Biochemist: What surface does this nanobody cover on its target, the antitoxin Xre/MbcA/ParS-like toxin-binding domain-containing protein from Pseudomonadota? Numbering runs sequentially along each chain, without an antibody scheme.

Target: MTENFAVQYSKVLKRATQVLGSREAAERWMAAPALGLERRRPIDMLSNAEDLEVLETFLGRIEYGVYH

Starting binder: DVQLVESGGGLVQAGGSLRLSCAASGFLNDDDPLQWGRQAPGKGREWVSFINQRGNLTAYASSVKGRFTISRDNAKNTLYLQMNNLKPEDTALYYCAKLTILSDDTGLISWGQGTQVTVSS

Predicted structure:
């Protein structure tokens, strides 16, 4: 559980940095409640597999919209 | 190697407070987030709290939210956990951890040895 959080934080931060253009933007995104996540912050979704799957899908939708 | 040394544990009555410290050596290039974890007797390790490099992004496990506050002092290379309104269920070995993001974007987790917190009812 503790091991999984740190690993997932690193992976998600890297992906969000690529999608959003900077580490600062990715950190703001990690901290901001999102309506599409039932008003949860992305950083609060890193500690279990079900929430992580939802978050990665959500991030993929942002990335798809940015490039398409 | 990064060395992490926890201190500030002890015996406290329920409702009381403790402040844990984690002295970190060798980490301070500003990119490394820090976290606290704990392990209660007979249980697996539990993530407790996280703070990013700048100190402006924090997160907490639901069991401690509203009672625990993580902070860091980068000038002193020290991580803190302020624990208020302690409960017997908070009894555990508390340890800090540092996530180092390597140049190939993989993470390396460095753990301290822990400090014991015991909360009596």
């Amino acid at each position: 559980m503790t091991e999984n959080f740190a690993v997932q934080y690193s992976k998600v931060l890297k992906r969000a940095t690529q999608v959003l253009g900077s580490r600062e933007a990715a950190e703001r995104w990690m901290a901001a409640p999102a309506l599409g996540l039932e008003r949860r912050r992305p950083i609060d979704m890193l500690s279990n597999a079900e929430d992580l799957e939802v978050l990665e899908t959500f991030l993929g939708r942002i990335e798809y919209g940015v490039y398409h | 190697d990064v060395q992490l040394v926890e201190s500030g544990g002890g015996l406290v009555q329920a409702g009381g407070s403790l402040r844990l410290s984690c002295a970190a050596s060798g980490f301070l290039n500003d990119d490394d987030p820090l976290q606290w974890g704990r392990q209660a007797p007979g249980k697996g390790r539990e993530w407790v709290s996280f703070i990013n490099q700048r100190g402006n992004l924090t997160a907490y496990a639901s069991s401690v939210k509203g009672r625990f506050t993580i902070s860091r002092d980068n000038a002193k290379n020290t991580l803190y956990l302020q624990m208020n309104n302690l409960k017997p269920e908070d009894t555990a070995l508390y340890y800090c951890a540092k996530l180092t993001i390597l140049s190939d974007d993989t993470g390396l987790i460095s753990w301290g040895q822990g400090t014991q917190v015991t909360v009596s009812s």

Structural biologist: It covers a largely helical surface, including the target's N-terminal stretch. Every structure and effect we discuss is predicted, with no input from binding measurements.

Biochemist: In the binder's CDR2, A59 rests against target I43. What does A59Q do?

Structural biologist: It is predicted to be deleterious. The mutant has no reliable pose, so I can only infer that glutamine is too large or polar beside that isoleucine.

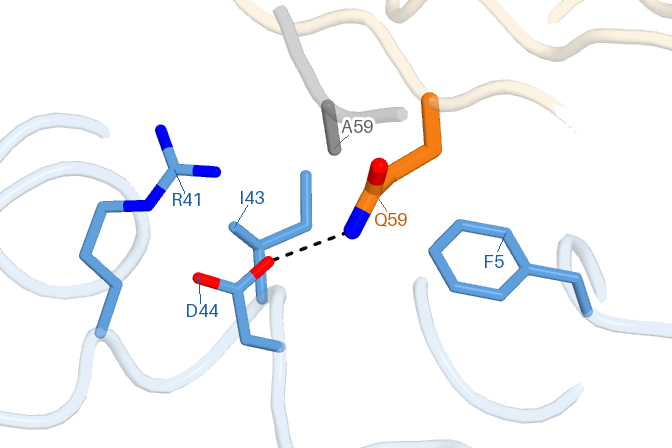
A59Q near target F5, R41, I43 and D44, with the old side chain gray, the new one orange and target residues blue. Only one of the repeated predictions is pictured each time, with dashes for its possible hydrogen bonds; the discussion ignores those that don't recur across predictions.

Biochemist: What about P33Y in CDR1 with I101L in CDR3? The proline grazes target Y9, and the isoleucine target S10 and R23.

Structural biologist: The pair is predicted to be neutral, so the parent sequence stays. Y33 packs against target Y9 and S10, L101 against S10, and both Y33 and the backbone of binder D30 hydrogen-bond to target R23. Extra contacts need not improve a design.

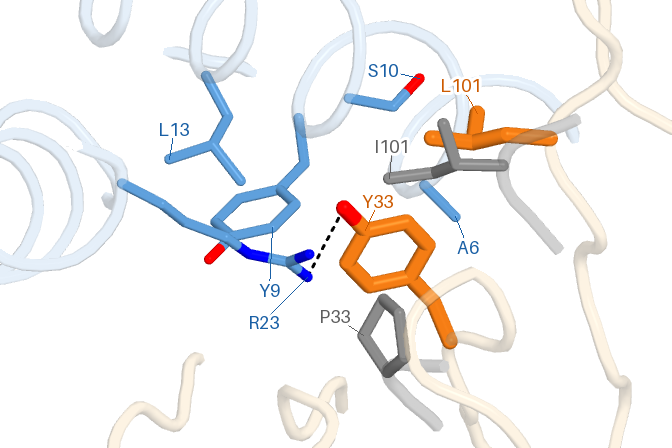
P33Y and I101L with target Y9, S10 and R23.

Biochemist: And F50L with N52G, in CDR2? F50 lies against target F5, Y9 and I43, while N52 brushes target Y9 and E27.

Structural biologist: The calculation disfavors this mutant and cannot place it confidently. Leucine may fill the hydrophobic patch less well, or glycine may loosen the loop; their effects cannot be separated.

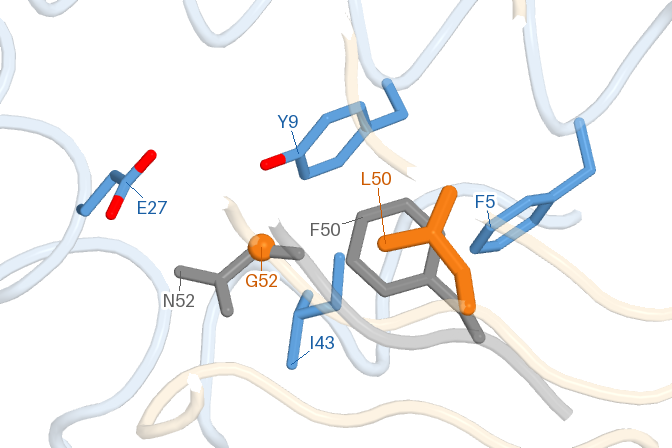
F50L and N52G with target F5, Y9, E27 and I43.

Biochemist: Binder L57, also in CDR2, contacts target A31 and I43. How does L57F fare?

Structural biologist: The substitution is predicted to be deleterious. No dependable pose emerges, but a rigid ring may not fit where the smaller leucine does.

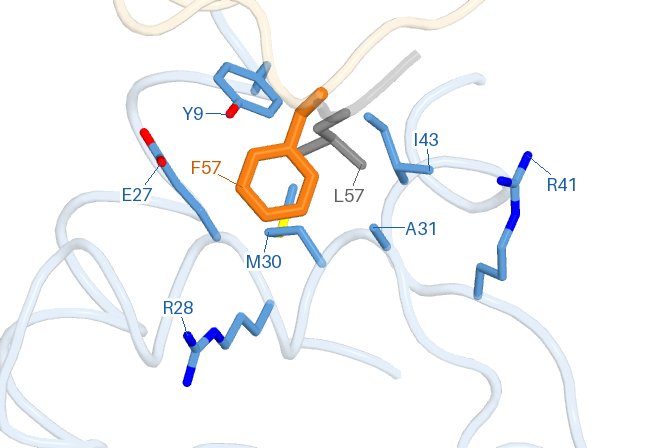
L57F among target Y9, E27, M30, A31 and I43.

Biochemist: Take R54N in CDR2 with D104T in CDR3. R54 just reaches target E27, and D104 has no stable partner.

Structural biologist: Together they are predicted to be beneficial, and both enter the parent sequence. N54 makes no lasting contact and T104 only skims target K14, so the contacts explain little, and neither substitution can take the credit alone.

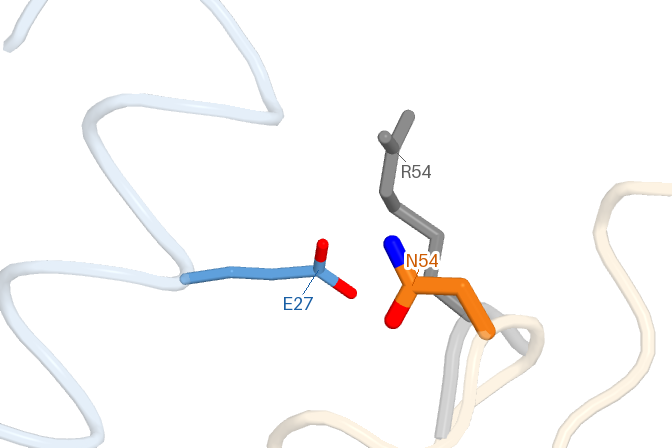
R54N beside target E27.

Biochemist: Binder G107, in CDR3, has no settled contact with the target. What happens with G107P?

Structural biologist: It is strongly favored by the calculation and is carried forward. Proline nestles against target A6, V7 and S10. Binder I101 now packs against S10 too, and binder L102 and T104 gain backbone hydrogen bonds to target K14. The ring probably supplies nonpolar surface while stiffening the loop in a shape that suits the helix.

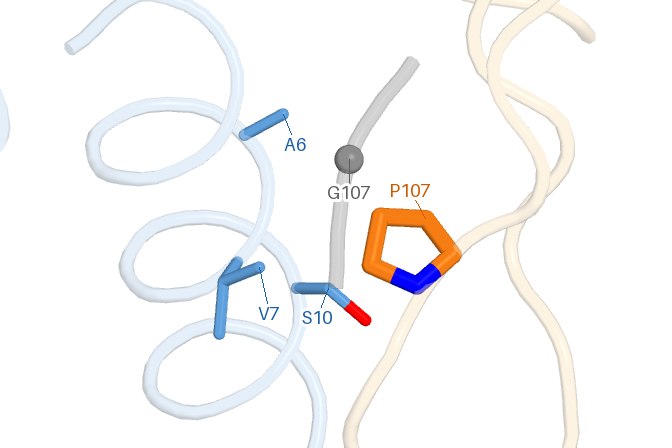
G107P with target A6, V7 and S10, the old binder overlaid on the new pose.

Biochemist: What if F50R replaces the binder's ring beside target F5, Y9 and I43?

Structural biologist: That is predicted to be highly deleterious. There is no trustworthy pose, but burying a charge among these hydrophobic side chains would likely be costly.

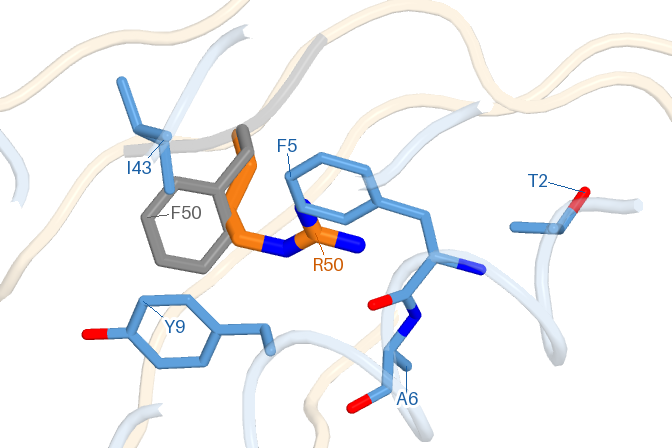
F50R overlaid on the earlier design's pose, near target F5, Y9 and I43.

Biochemist: How about P33G with T58I? P33 lightly touches target Y9 and R23, and T58, in CDR2, has a backbone hydrogen bond to target R41.

Structural biologist: The calculation favors this mutant, which becomes the parent sequence. G33 has no steady contact, and I58 keeps the backbone bond. Binder D32 gains packing and a salt bridge with target R23, while binder D31 and Q53 lose their hydrogen bonds to it. Binder L57 picks up target Y9, and binder F50 leaves target I43. Glycine may let CDR1 resettle around R23, though neither substitution appears alone.

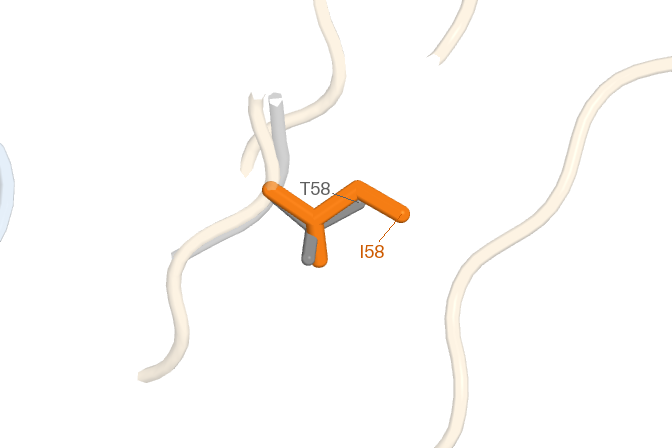
T58I, with no target residue near enough to be drawn.

Biochemist: Then D32H with G33A? D32 holds that salt bridge to target R23, and G33 has no regular partner.

Structural biologist: The predicted effect is neutral, and neither is kept. H32 makes a backbone hydrogen bond to R23, binder D31 takes over the salt bridge, and A33 grazes target Y9. Binder F50 and N52 gain contacts while binder L57, L99 and I101 lose some, so the changes plausibly cancel.

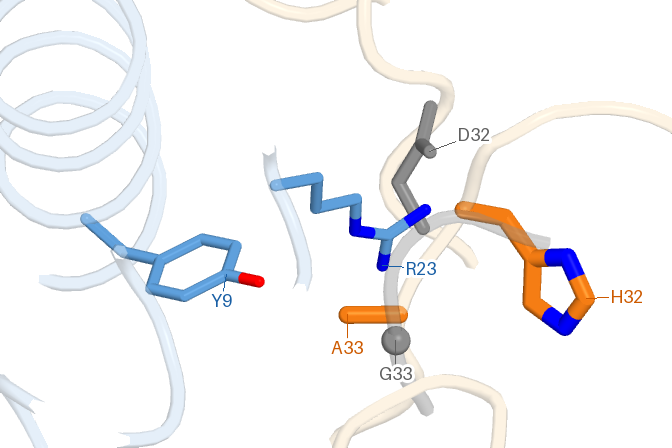
D32H and G33A with target Y9 and R23.

Biochemist: In this parent sequence, binder F50 sits against target F5 and Y9. What does F50R do here?

Structural biologist: It is again strongly disfavored, and no convincing pose results. The target's aromatic patch seems just as poor a home for a charge in this background.

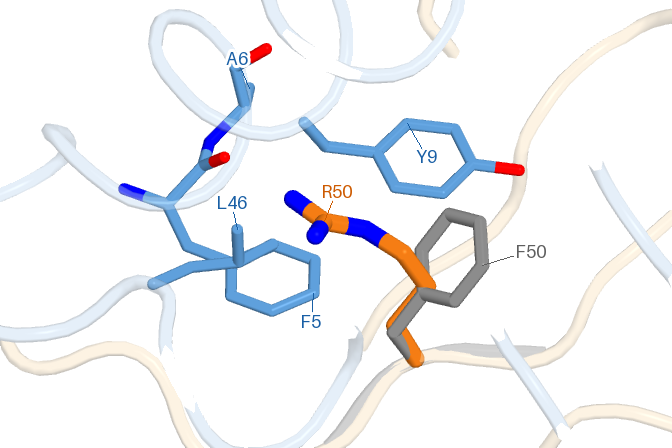
F50R superposed on the earlier design's pose, near target F5, A6, Y9 and L46.

Biochemist: And L108I, at a CDR3 position without persistent target contact?

Structural biologist: It is predicted to be neutral and is not retained. Binder I101 gains packing against target Y9, but I108 stays unengaged, which probably explains the tolerance.

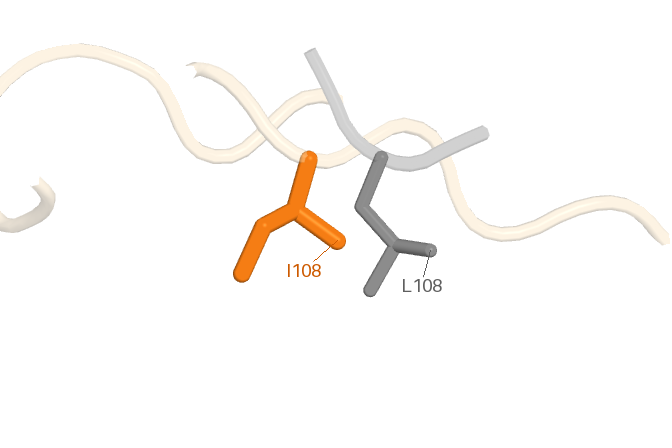
L108I, with no target residue close enough to show.

Biochemist: Binder P107 covers target A6, V7 and S10. What comes of P107S?

Structural biologist: The calculation disfavors it. Serine merely brushes S10, and binder L102 loses its backbone hydrogen bond to target K14. That fits a role for proline in both packing and loop shape.

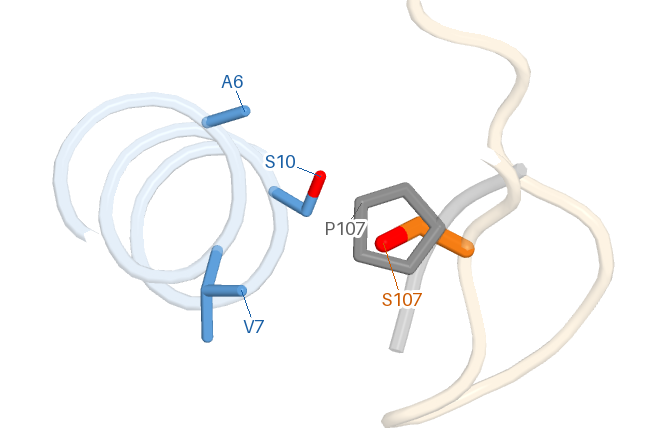
P107S facing target A6, V7 and S10.

Biochemist: What about I58D, where the binder has a backbone hydrogen bond to target R41?

Structural biologist: This comes out neutral in the prediction, so I58 stays. Aspartate keeps the bond and adds a salt bridge to R41. The cost of stripping water from the charges may offset their attraction.

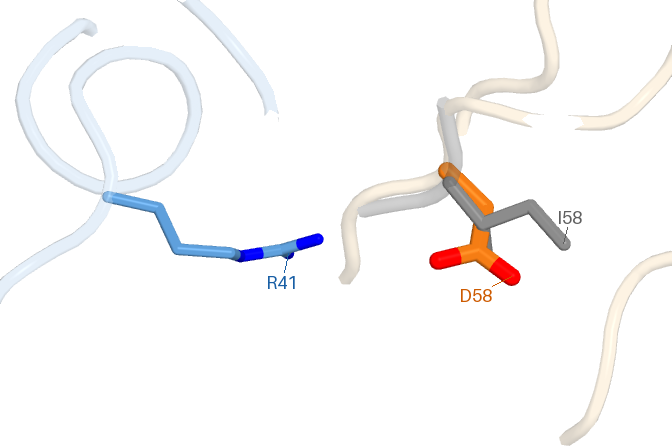
I58D beside target R41.

Biochemist: Binder Q35, in CDR1, makes glancing contact with target F5 and A6. How does Q35Y compare?

Structural biologist: It is neither favored nor disfavored, leaving the parent sequence unchanged. Tyrosine packs against A6, but binder W111 loses its packing against target E3, perhaps an even trade.

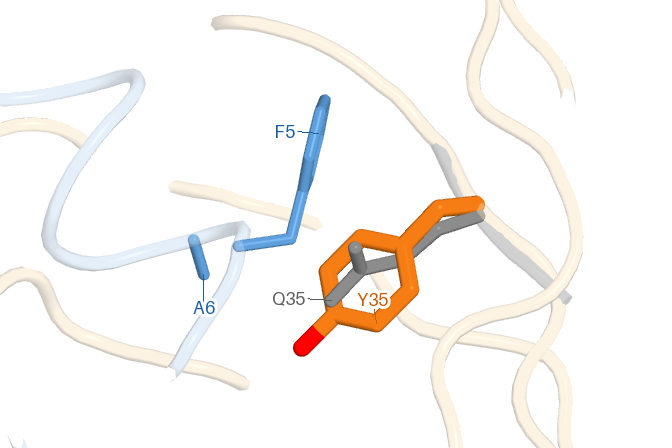
Q35Y with target F5 and A6.

Biochemist: Consider T104Q with P107Y. T104 has a backbone hydrogen bond to target K14, and P107 rests on target A6, V7 and S10.

Structural biologist: This mutant is predicted to be deleterious. Q104 scarcely reaches K14, and Y107 packs only against V7. Binder L99 gains target A6 and binder D105 forms a salt bridge with K14, but binder I101 loses K14 and binder R45 loses its salt bridge to target E3. Removing proline is a plausible cause, given P107S, although T104Q may contribute.

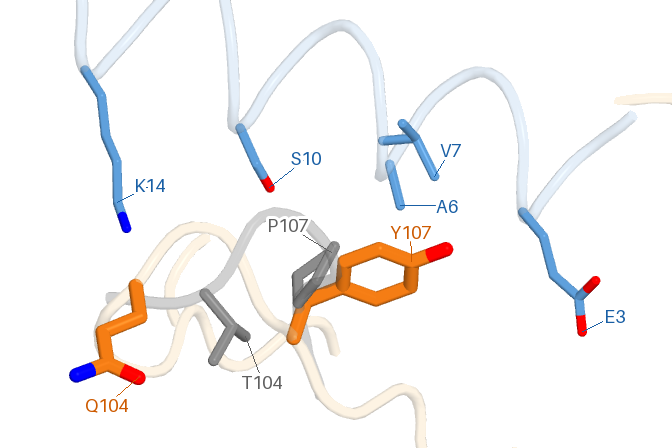
P107Y and T104Q with target E3, A6, V7, S10 and K14.

Biochemist: And Q35Y combined with D105G in CDR3? Q35 skims target F5 and A6, and D105 target V7 and K11.

Structural biologist: The combination is predicted to be neutral and is not adopted. Y35 leans on target E3, and G105 grazes target S10 and K14. Binder R45 loses its salt bridge to E3, and binder I101 and L102 lose their contacts with K14. The contacts do not explain why these losses are tolerated.

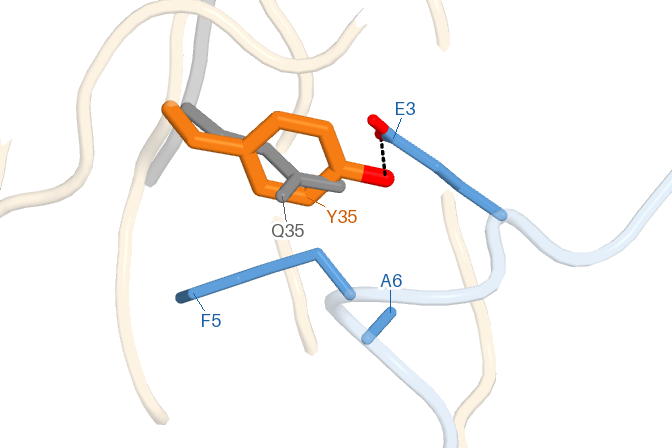
Q35Y with target E3, F5 and A6.

Biochemist: Which design ranks best overall?

Structural biologist: The one carrying P33G, R54N, T58I, D104T and G107P. The calculation favors it far above the start, and its interface is confidently predicted.

Its sequence is: DVQLVESGGGLVQAGGSLRLSCAASGFLNDDDGLQWGRQAPGKGREWVSFINQNGNLIAYASSVKGRFTISRDNAKNTLYLQMNNLKPEDTALYYCAKLTILSTDTPLISWGQGTQVTVSS

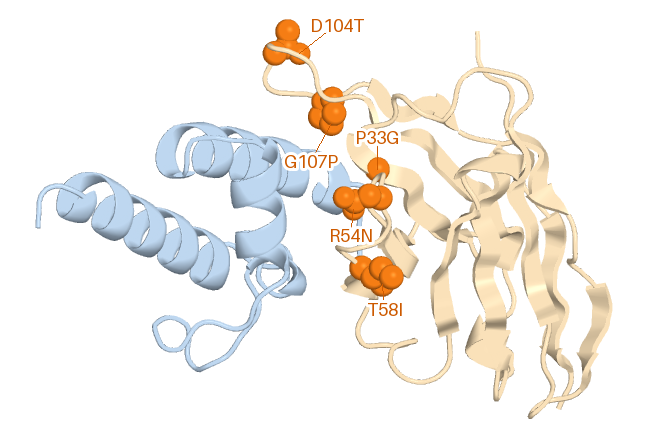
The whole final complex, with the target pale blue, the binder pale orange and side chains that differ from the start as orange spheres.

Biochemist: So what does this target want from a binder?

Structural biologist: The predictions favor closely fitted hydrophobic side chains in CDR2: aromatic F50 against target F5 and Y9, aliphatic L57 among target Y9, M30, A31 and I43, and small A59 against I43. In CDR3 they favor proline at 107, the clearest single gain, against target A6, V7 and S10, with binder L99, I101 and I109 along the same helix.

Polar contacts surround this modelled core. Binder D32 pairs with target R23 and framework R45 with target E3, while backbone hydrogen bonds link binder 58 to target R41, and binder 102 and 104 to target K14. Binder positions 35, 58 and 108 tolerate the alternatives examined, and an added salt bridge is no guarantee of a gain.

The predictions argue against arginine at binder position 50 above all, and also against phenylalanine at 57, glutamine at 59 and giving up the proline at 107.